# Reviewing an antibody Fv against a Kribbella CdiI immunity protein

The starting design is an antibody Fv that sits across a helix and nearby loops of its target, a CdiI immunity protein domain-containing protein from Kribbella.

Target: MGPTDVVGEWEDFVESCTEGYLDDIYEFNNDLDIRALIERLLNDRNLARFQQMGWVRAQVSEVDEKYRAILRPEIDRPTRPWWEARLPRLAGAELAEEFRLRYGVEVEVVND

Starting design: VH: QVQLVQSGAEVKKPGASVKVSCKASGYTLTDYYMHWVRQAPGQGLEWIGEFFPKFSRINYNEKFKSKATMTVDTSTNTAYMELSSLRSEDTAVYYCASYVRLNPYSLESYWGQGTLVTVSS VL: DIQMTQSPSSLSASVGDRVTITCSASSSVSDIYWYQQKPGKAPKLLIYDASRLQSGVPSRFSGSGSGTDYTFTISSLQPEDIATYYCQQGNQRPQTFGQGTKVEIK

Structure prediction before any mutation:
């Protein structure tokens, strides 16, 4: 999977969260791991010299801003990367209940 | 004020069934997972499964899937676990437990007192 | 299934000693709980979220770690700390416990 494919997956996830993520907590956490992969790619010295990586950095930054804009209060693990430290403001009913049960955080529920 | 009170000890013969109850007070059990855990004499803890009634979500440990059946009676705020086809190795203390998190900075853990089920010939 | 391997299985220490118990997971976890269990009693939660101390639990108890390796510490062992201690992961189903560590006073 190349860098542009991974950025596309991150963008798809963020769009889902903007509308209210409908899958369960396990799928949500798997999708968050995409951003951890992106962080490793952005820090890879062997990739840094390619012109395409400038575009990748710009695209990730744009999608990251969209995700930051929809995040709610931090969960109870402040040493985590920023994308894991907070939860999106909207979620489907089942995911929202898992946020409440696991993290004690209430988010707005969308109908699924 | 939250309390989980389990039914009393049972003595059963091999092949029989037993139904252990866990009555919750001080909170509504449909709002949280109810977990069942067992402990054979002198042994460690084994997770049997969990039930979240609001979404009818039930997860069994595969080891116990053909042995245990978890149910809930919402009108009495009581959880049940039935054990079928009892064998001597099912002799154990069975616990119900629930975890309640009201905010990101606290967690409450509630355990029933345990129910000893003894299976002997 | 995630295997939780706890070490040691038992230990004997003097009052005032630092006691360390480790818990190793077969794959990465983060929702780690530590319990104390005294004979004839239900387990009591001491630590949740790997390092957060439950309300009312003395500060001599602590937890740390990440990924697959977690540590539970009693900084100064007291007579009332004689018990069996268990770790548990809550990340995956089935939830799994370590096999326990029996702590005794010399």
């Amino acid at each position: 999977m190349g860098p542009t494919d991974v950025v596309g997956e991150w963008e798809d996830f963020v769009e889902s969260c903007t509308e209210g993520y409908l899958d369960d907590i396990y799928e949500f956490n798997n999708d968050l791991d995409i951003r951890a992969l992106i962080e490793r790619l952005l820090n890879d010295r062997n990739l840094a010299r390619f012109q395409q990586m400038g575009w990748v950095r710009a695209q990730v930054s744009e999608v990251d801003e969209k995700y930051r804009a929809i995040l709610r209060p931090e969960i109870d693990r402040p040493t985590r990367p920023w994308w894991e430290a907070r939860l999106p403001r909207l979620a489907g009913a089942e995911l929202a209940e898992e946020f409440r049960l696991r993290y004690g955080v209430e988010v707005e529920v969308v109908n699924d | 004020q939250v309390q989980l009170v389990q039914s009393g000890a049972e003595v059963k013969k091999p092949g029989a069934s037993v139904k252990v109850s866990c009555k919750a007070s001080g909170y509504t059990l449909t709002d949280y997972y109810m977990h069942w855990v067992r402990q054979a004499p002198g042994q460690g803890l084994e997770w049997i499964g969990e039930f979240f009634p609001k979404f009818s979500r039930i997860n069994y440990n595969e080891k116990f899937k053909s042995k245990a059946t978890m149910t809930v009676d919402t009108s009495t705020n009581t959880a049940y676990m039935e054990l079928s086809s009892l064998r001597s190795e099912d002799t154990a203390v069975y616990y119900c437990a629930s975890y309640v998190r009201l905010n990101p900075y606290s967690l409450e853990s509630y355990w029933g007192q345990g129910t000893l089920v003894t299976v002997s010939s | 299934d995630i295997q939780m391997t706890q070490s040691p299985s038992s230990l004997s220490a003097s009052v005032g000693d630092r006691v360390t118990i480790t818990c190793s997971a077969s794959s990465s976890v983060s929702d780690i709980y530590w319990y104390q269990q005294k004979p004839g009693k239900a387990p009591k939660l001491l630590i949740y979220d790997a390092s957060r101390l439950q309300s009312g639990v003395p500060s001599r108890f602590s937890g740390s770690g990440s990924g697959t390796d977690y540590t539970f510490t009693i900084s100064s062992l007291q007579p009332e700390d004689i018990a069996t201690y268990y770790c548990q992961q809550g990340n995956q189903r089935p939830q799994t416990f370590g096999q326990g560590t029996k702590v005794e006073i010399k």

Binder residues carry H: or L: for heavy or light chain, target residues have no prefix, and numbering is sequential along each chain. Every structure and binding effect here is a computed estimate, not a measurement.

CDR-H1 and CDR-H2 lie along the target helix bearing E94, E97, E98 and L101. CDR-H3 covers its end at R102 to G104, while L:S30 and L:D31 reach the loop residue R77.

## Step 1: H:F55Y and H:R101E

H:F55, in CDR-H2, rests on A93, E94 and E97. H:R101, in CDR-H3, hydrogen-bonds to the R102 backbone and lies against R102, Y103 and G104.

Judged against the running best, the pair confers greatly diminished predicted binding, with no reliable pose. Glutamate cannot donate arginine's hydrogen bond, which may matter, but either swap could be responsible.

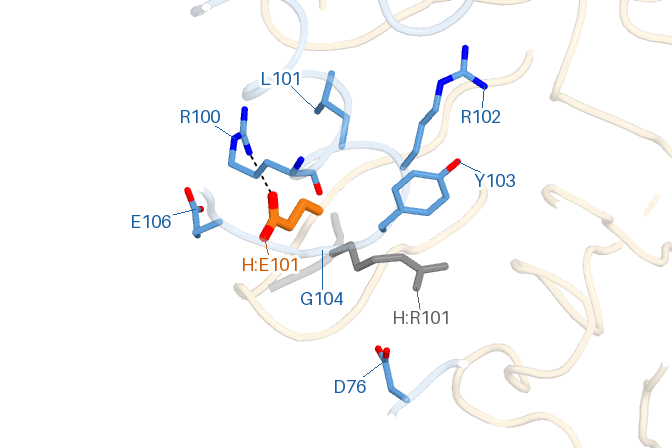
H:R101E near R102, Y103 and G104, with the old side chain gray, the new one orange and target residues blue. Dashes in these pictures mark polar contacts in a single prediction; the text counts only contacts that most of the models share.

## Step 2: H:R101P and H:Y105L

Both swaps fall in CDR-H3, where H:R101 holds the helix end and H:Y105 only grazes D76.

This binder is predicted to underperform the running best, and its placement is uncertain. Proline removes a hydrogen-bond donor and may distort the loop, though the leucine's share is unknown.

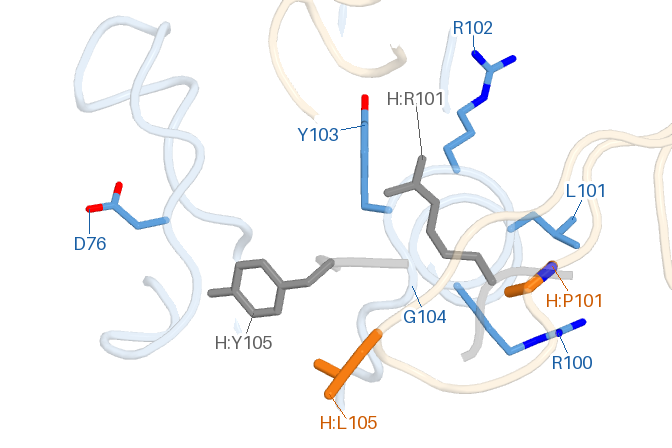
H:R101P and H:Y105L with D76 and R100 to G104.

## Step 3: H:R57L

H:R57, in CDR-H2, forms salt bridges with D24 and E94.

The predicted verdict is a large loss, and no dependable pose emerges. Leucine probably fails because it offers these two carboxylates neither charge nor hydrogen bonds.

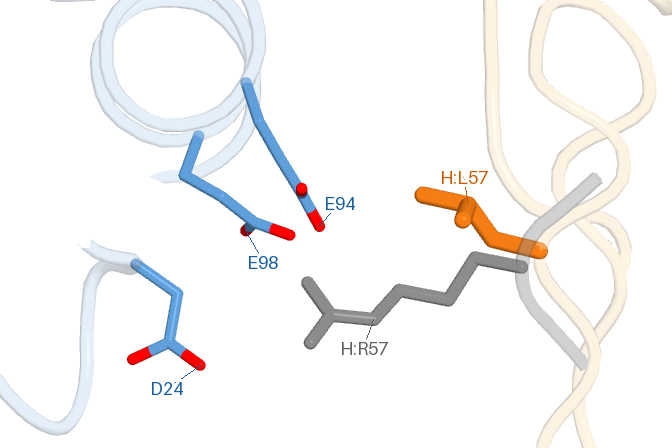
H:R57L, overlaid on the earlier pose, with D24, E94 and E98.

## Step 4: H:Y32F

H:Y32, in CDR-H1, leans on L101, and the swap removes only its hydroxyl.

Against the running best, it confers diminished predicted binding. Phenylalanine still meets L101, and hydrogen bonds appear from L:R52 to the D76 backbone and from L:Y70 to R80. These contacts do not explain the decline.

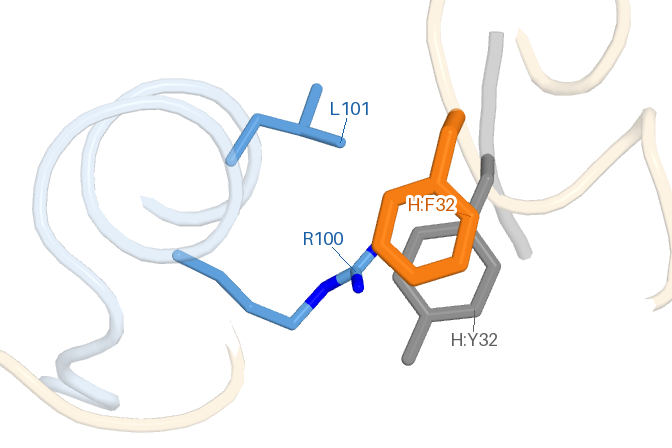
H:Y32F beside R100 and L101.

## Step 5: L:N91Q

L:N91, in CDR-L3, makes only glancing contact with Y26 and R102.

The binder with L:N91Q roughly matches the running best in the prediction and is not kept. Glutamine just brushes R102, while L:R93 gains a hydrogen bond to Y26. The side chain seems too peripheral here for a longer amide to matter.

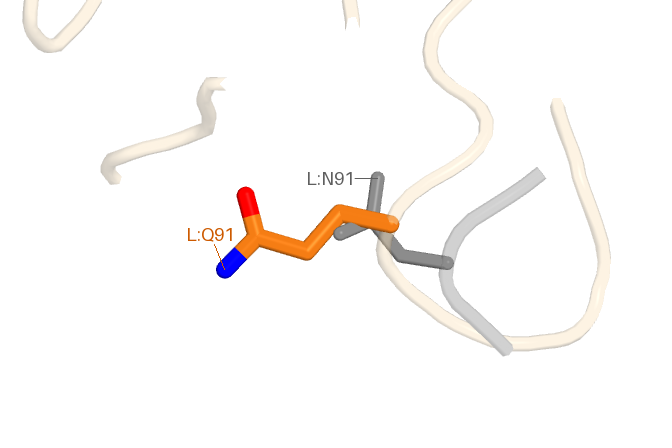
L:N91Q, with no target residue near enough to draw.

## Step 6: H:R57S

Serine replaces the arginine that bridges D24 and E94.

The computed verdict is a large loss, without a trustworthy pose. A small polar residue fails as leucine does, suggesting that the site needs positive charge with enough reach.

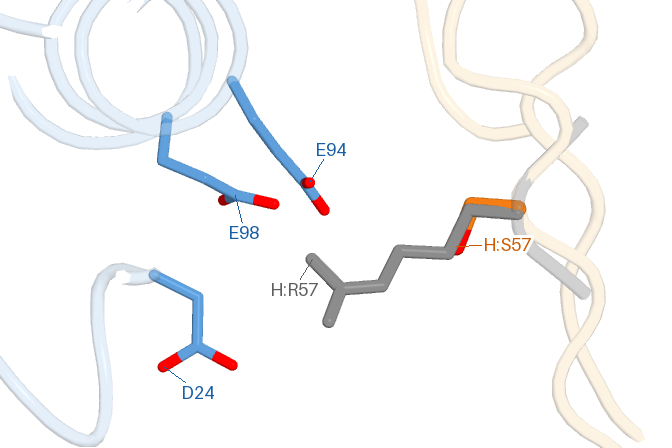
H:R57S, overlaid on the earlier pose, with D24, E94 and E98.

## Step 7: H:R101G and L:R52N

Glycine removes the H:R101 side chain from R102 to G104, while asparagine replaces L:R52, a CDR-L2 residue that skims D76.

Judged against the running best, the pair sharply diminishes predicted binding and leaves the pose unresolved. Every H:R101 replacement so far fares poorly, which implicates the arginine, but each comes with a second swap.

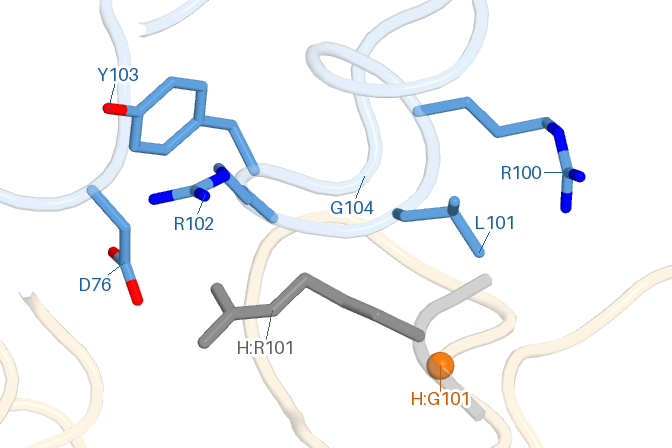
H:R101G, overlaid on the earlier pose, with D76 and R100 to G104.

## Step 8: H:Y105W

A larger ring replaces H:Y105, which has only a marginal contact with D76.

This binder is expected to underperform the running best. Tryptophan finds no stable target contact, although the L:G90 backbone gains a hydrogen bond to R102. The tyrosine may help shape CDR-H3, but the contacts leave the cause open.

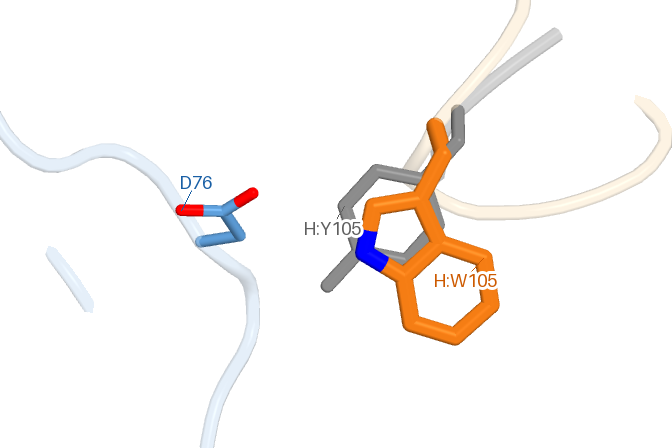
H:Y105W near D76.

## Step 9: H:F52T

H:F52, in CDR-H2, sits against E97 and L101.

The predicted verdict is a gain, and H:F52T enters the running best. Threonine itself only brushes E98. However, H:Y33 now lies against R102 and hydrogen-bonds to it, and H:P53 settles onto L101. Removing the bulky ring probably lets its neighbours seat more closely on the helix.

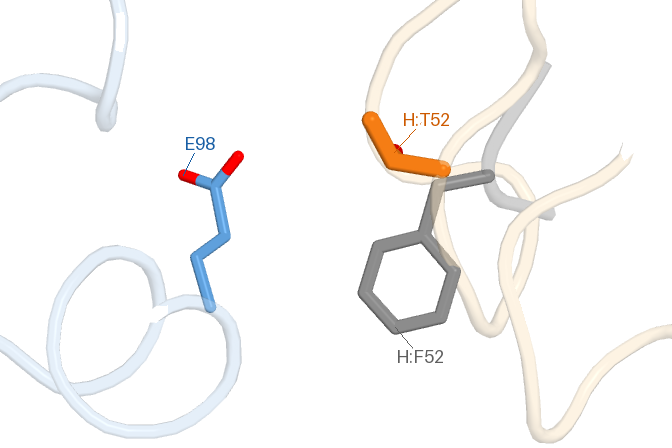
H:F52T near E98, with the previous binder overlaid on the new pose.

## Step 10: L:R93Y

In the updated running best, L:R93 of CDR-L3 forms salt bridges with D24 and E27 and rests on Y26.

Against that design, the swap confers much weaker predicted binding. Tyrosine keeps the Y26 contact but neither salt bridge. H:E50 and H:N59 lose their packing on Y26 and H:P53 leaves L101, though H:R57 gains a salt bridge to E98. Losing the charge beside this acidic patch plausibly shifts the wider interface.

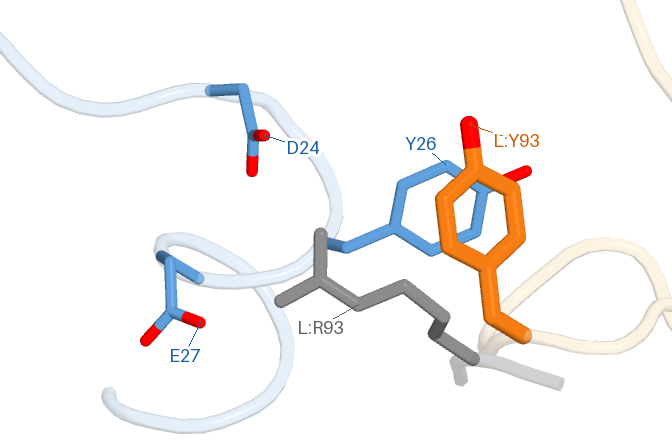
L:R93Y with D24, Y26 and E27.

## Step 11: L:Q95Y

L:Q95, also in CDR-L3, hydrogen-bonds to Y26.

The binder with L:Q95Y is predicted to fall far short of the running best. Tyrosine bonds to R102 instead, and the H:D31 backbone gains a bond to R100. Meanwhile H:E50 loses its hydrogen bond and packing with Y26 and its salt bridge to R102. The ring probably crowds this polar network.

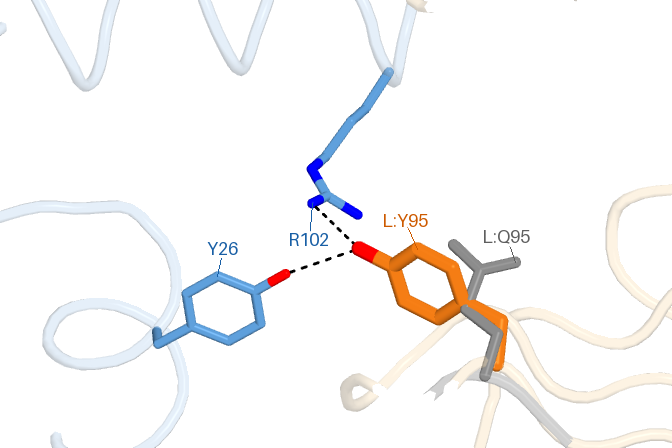
L:Q95Y with Y26 and R102, the previous binder overlaid on the new pose.

## Step 12: H:N59Y and L:Q95D

Both original residues meet Y26, H:N59 by packing from CDR-H2 and L:Q95 through its hydrogen bond.

The modelled verdict is a large loss, with no credible pose. Tyrosine may crowd Y26, and the shorter aspartate may miss it while adding charge near H:E50. The two effects cannot be separated.

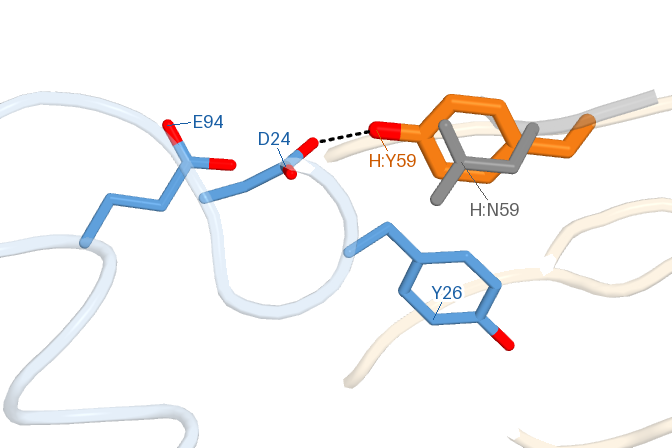
H:N59Y with D24, Y26 and E94.

## Step 13: L:D31E

L:D31, in CDR-L1, now lies against Y103 and hydrogen-bonds to it.

Judged against the running best, the swap greatly diminishes predicted binding. Glutamate keeps those contacts and adds a hydrogen bond to N29 and a salt bridge to R102. Yet H:N59 leaves Y26, the L:N91 backbone loses its bond to N29, and L:Q92 loses its bond to D33. The longer side chain appears to win its contacts by displacing others.

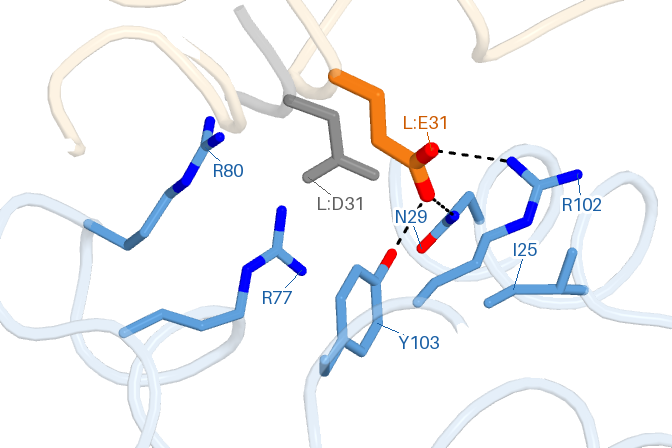
L:D31E with N29, R77, R80, R102 and Y103.

## Step 14: H:R57K and L:Q92H

H:R57 pairs with D24 and E94, while L:Q92, in CDR-L3, hydrogen-bonds to D33.

This binder is predicted to outbind the running best, and both swaps are carried forward. Lysine preserves both salt bridges, consistent with a need for a long cation. Histidine lies against N29 and N30 and hydrogen-bonds to N30. Its ring may suit this polar helix face, but neither swap can be credited alone.

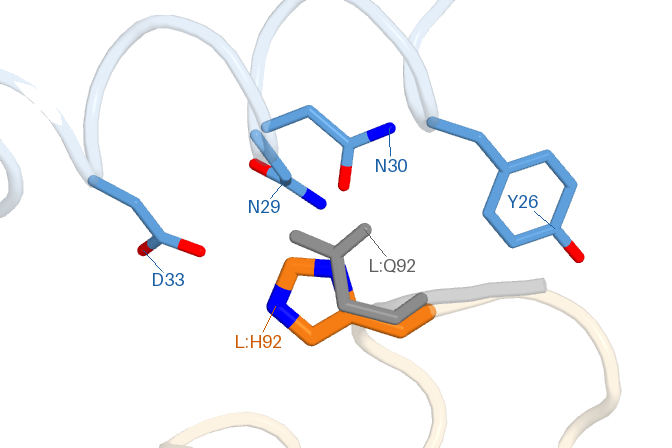
L:Q92H with Y26, N29, N30 and D33.

## Step 15: H:P104Y

H:P104, in CDR-H3, rests on the target's G104.

The predicted verdict is a gain, and the swap is kept. Tyrosine packs against I75, hydrogen-bonds to the D76 backbone and makes a backbone-to-backbone bond with G104. H:R101 adds a bond to the Y103 backbone, L:S30 bonds to E84, and L:D49 pairs with R80. H:F55 leaves A93, and the L:G90 backbone loses a bond to R102. Replacing proline probably helps twice, by supplying a backbone NH and a ring that reaches the neighbouring loop.

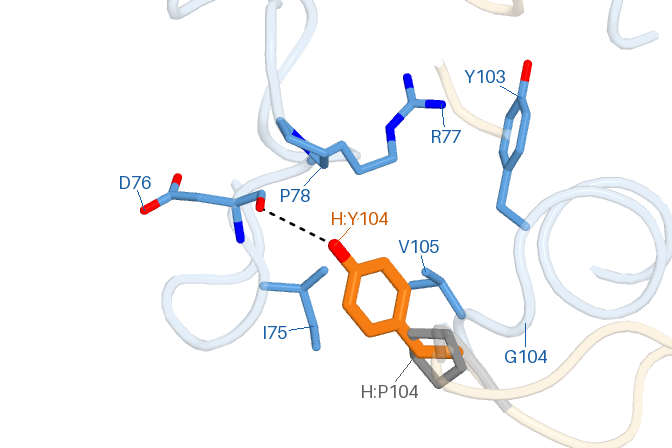
H:P104Y with I75, D76, Y103 and G104.

## The resulting design

The best design overall carries H:F52T, H:R57K, H:P104Y and L:Q92H. Its predicted binding is far better than the start's, and its interface is modelled with confidence.

Final design: VH: QVQLVQSGAEVKKPGASVKVSCKASGYTLTDYYMHWVRQAPGQGLEWIGEFTPKFSKINYNEKFKSKATMTVDTSTNTAYMELSSLRSEDTAVYYCASYVRLNYYSLESYWGQGTLVTVSS VL: DIQMTQSPSSLSASVGDRVTITCSASSSVSDIYWYQQKPGKAPKLLIYDASRLQSGVPSRFSGSGSGTDYTFTISSLQPEDIATYYCQQGNHRPQTFGQGTKVEIK

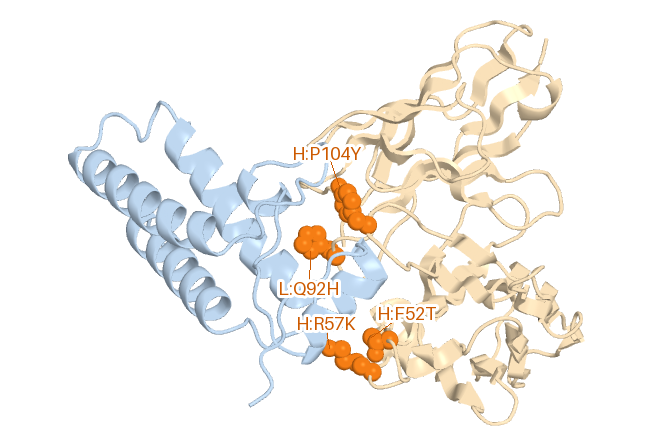
The final complex, with the target pale blue, the binder pale orange and side chains that differ from the start as orange spheres.

## What this target wants

The predictions favor long cations facing the target's acidic residues: lysine or arginine at H:57 for D24 and E94, with H:K54 meeting E97. They also prefer arginine over tyrosine at L:93, although it retains only its Y26 packing in the final model.

Along the helix, they favor tyrosines at H:32 and H:33, and threonine over phenylalanine at H:52, leaving H:P53 room to cover L101. At the helix end, arginine at H:101 and tyrosine at H:104 supply hydrogen bonds to the target backbone.

Y26 is best served by the existing polar set of H:E50, H:N59 and L:Q95, with H:E50 also pairing with R102. Histidine fits at L:92, facing N29, N30 and D33. The basic loop at R77 and R80 is matched by aspartates at L:31 and L:49.

The predictions argue against neutral residues at H:57, replacing H:R101 or H:Y105, adding bulk around Y26, and lengthening L:D31. A new contact is a poor trade when it costs the surrounding network.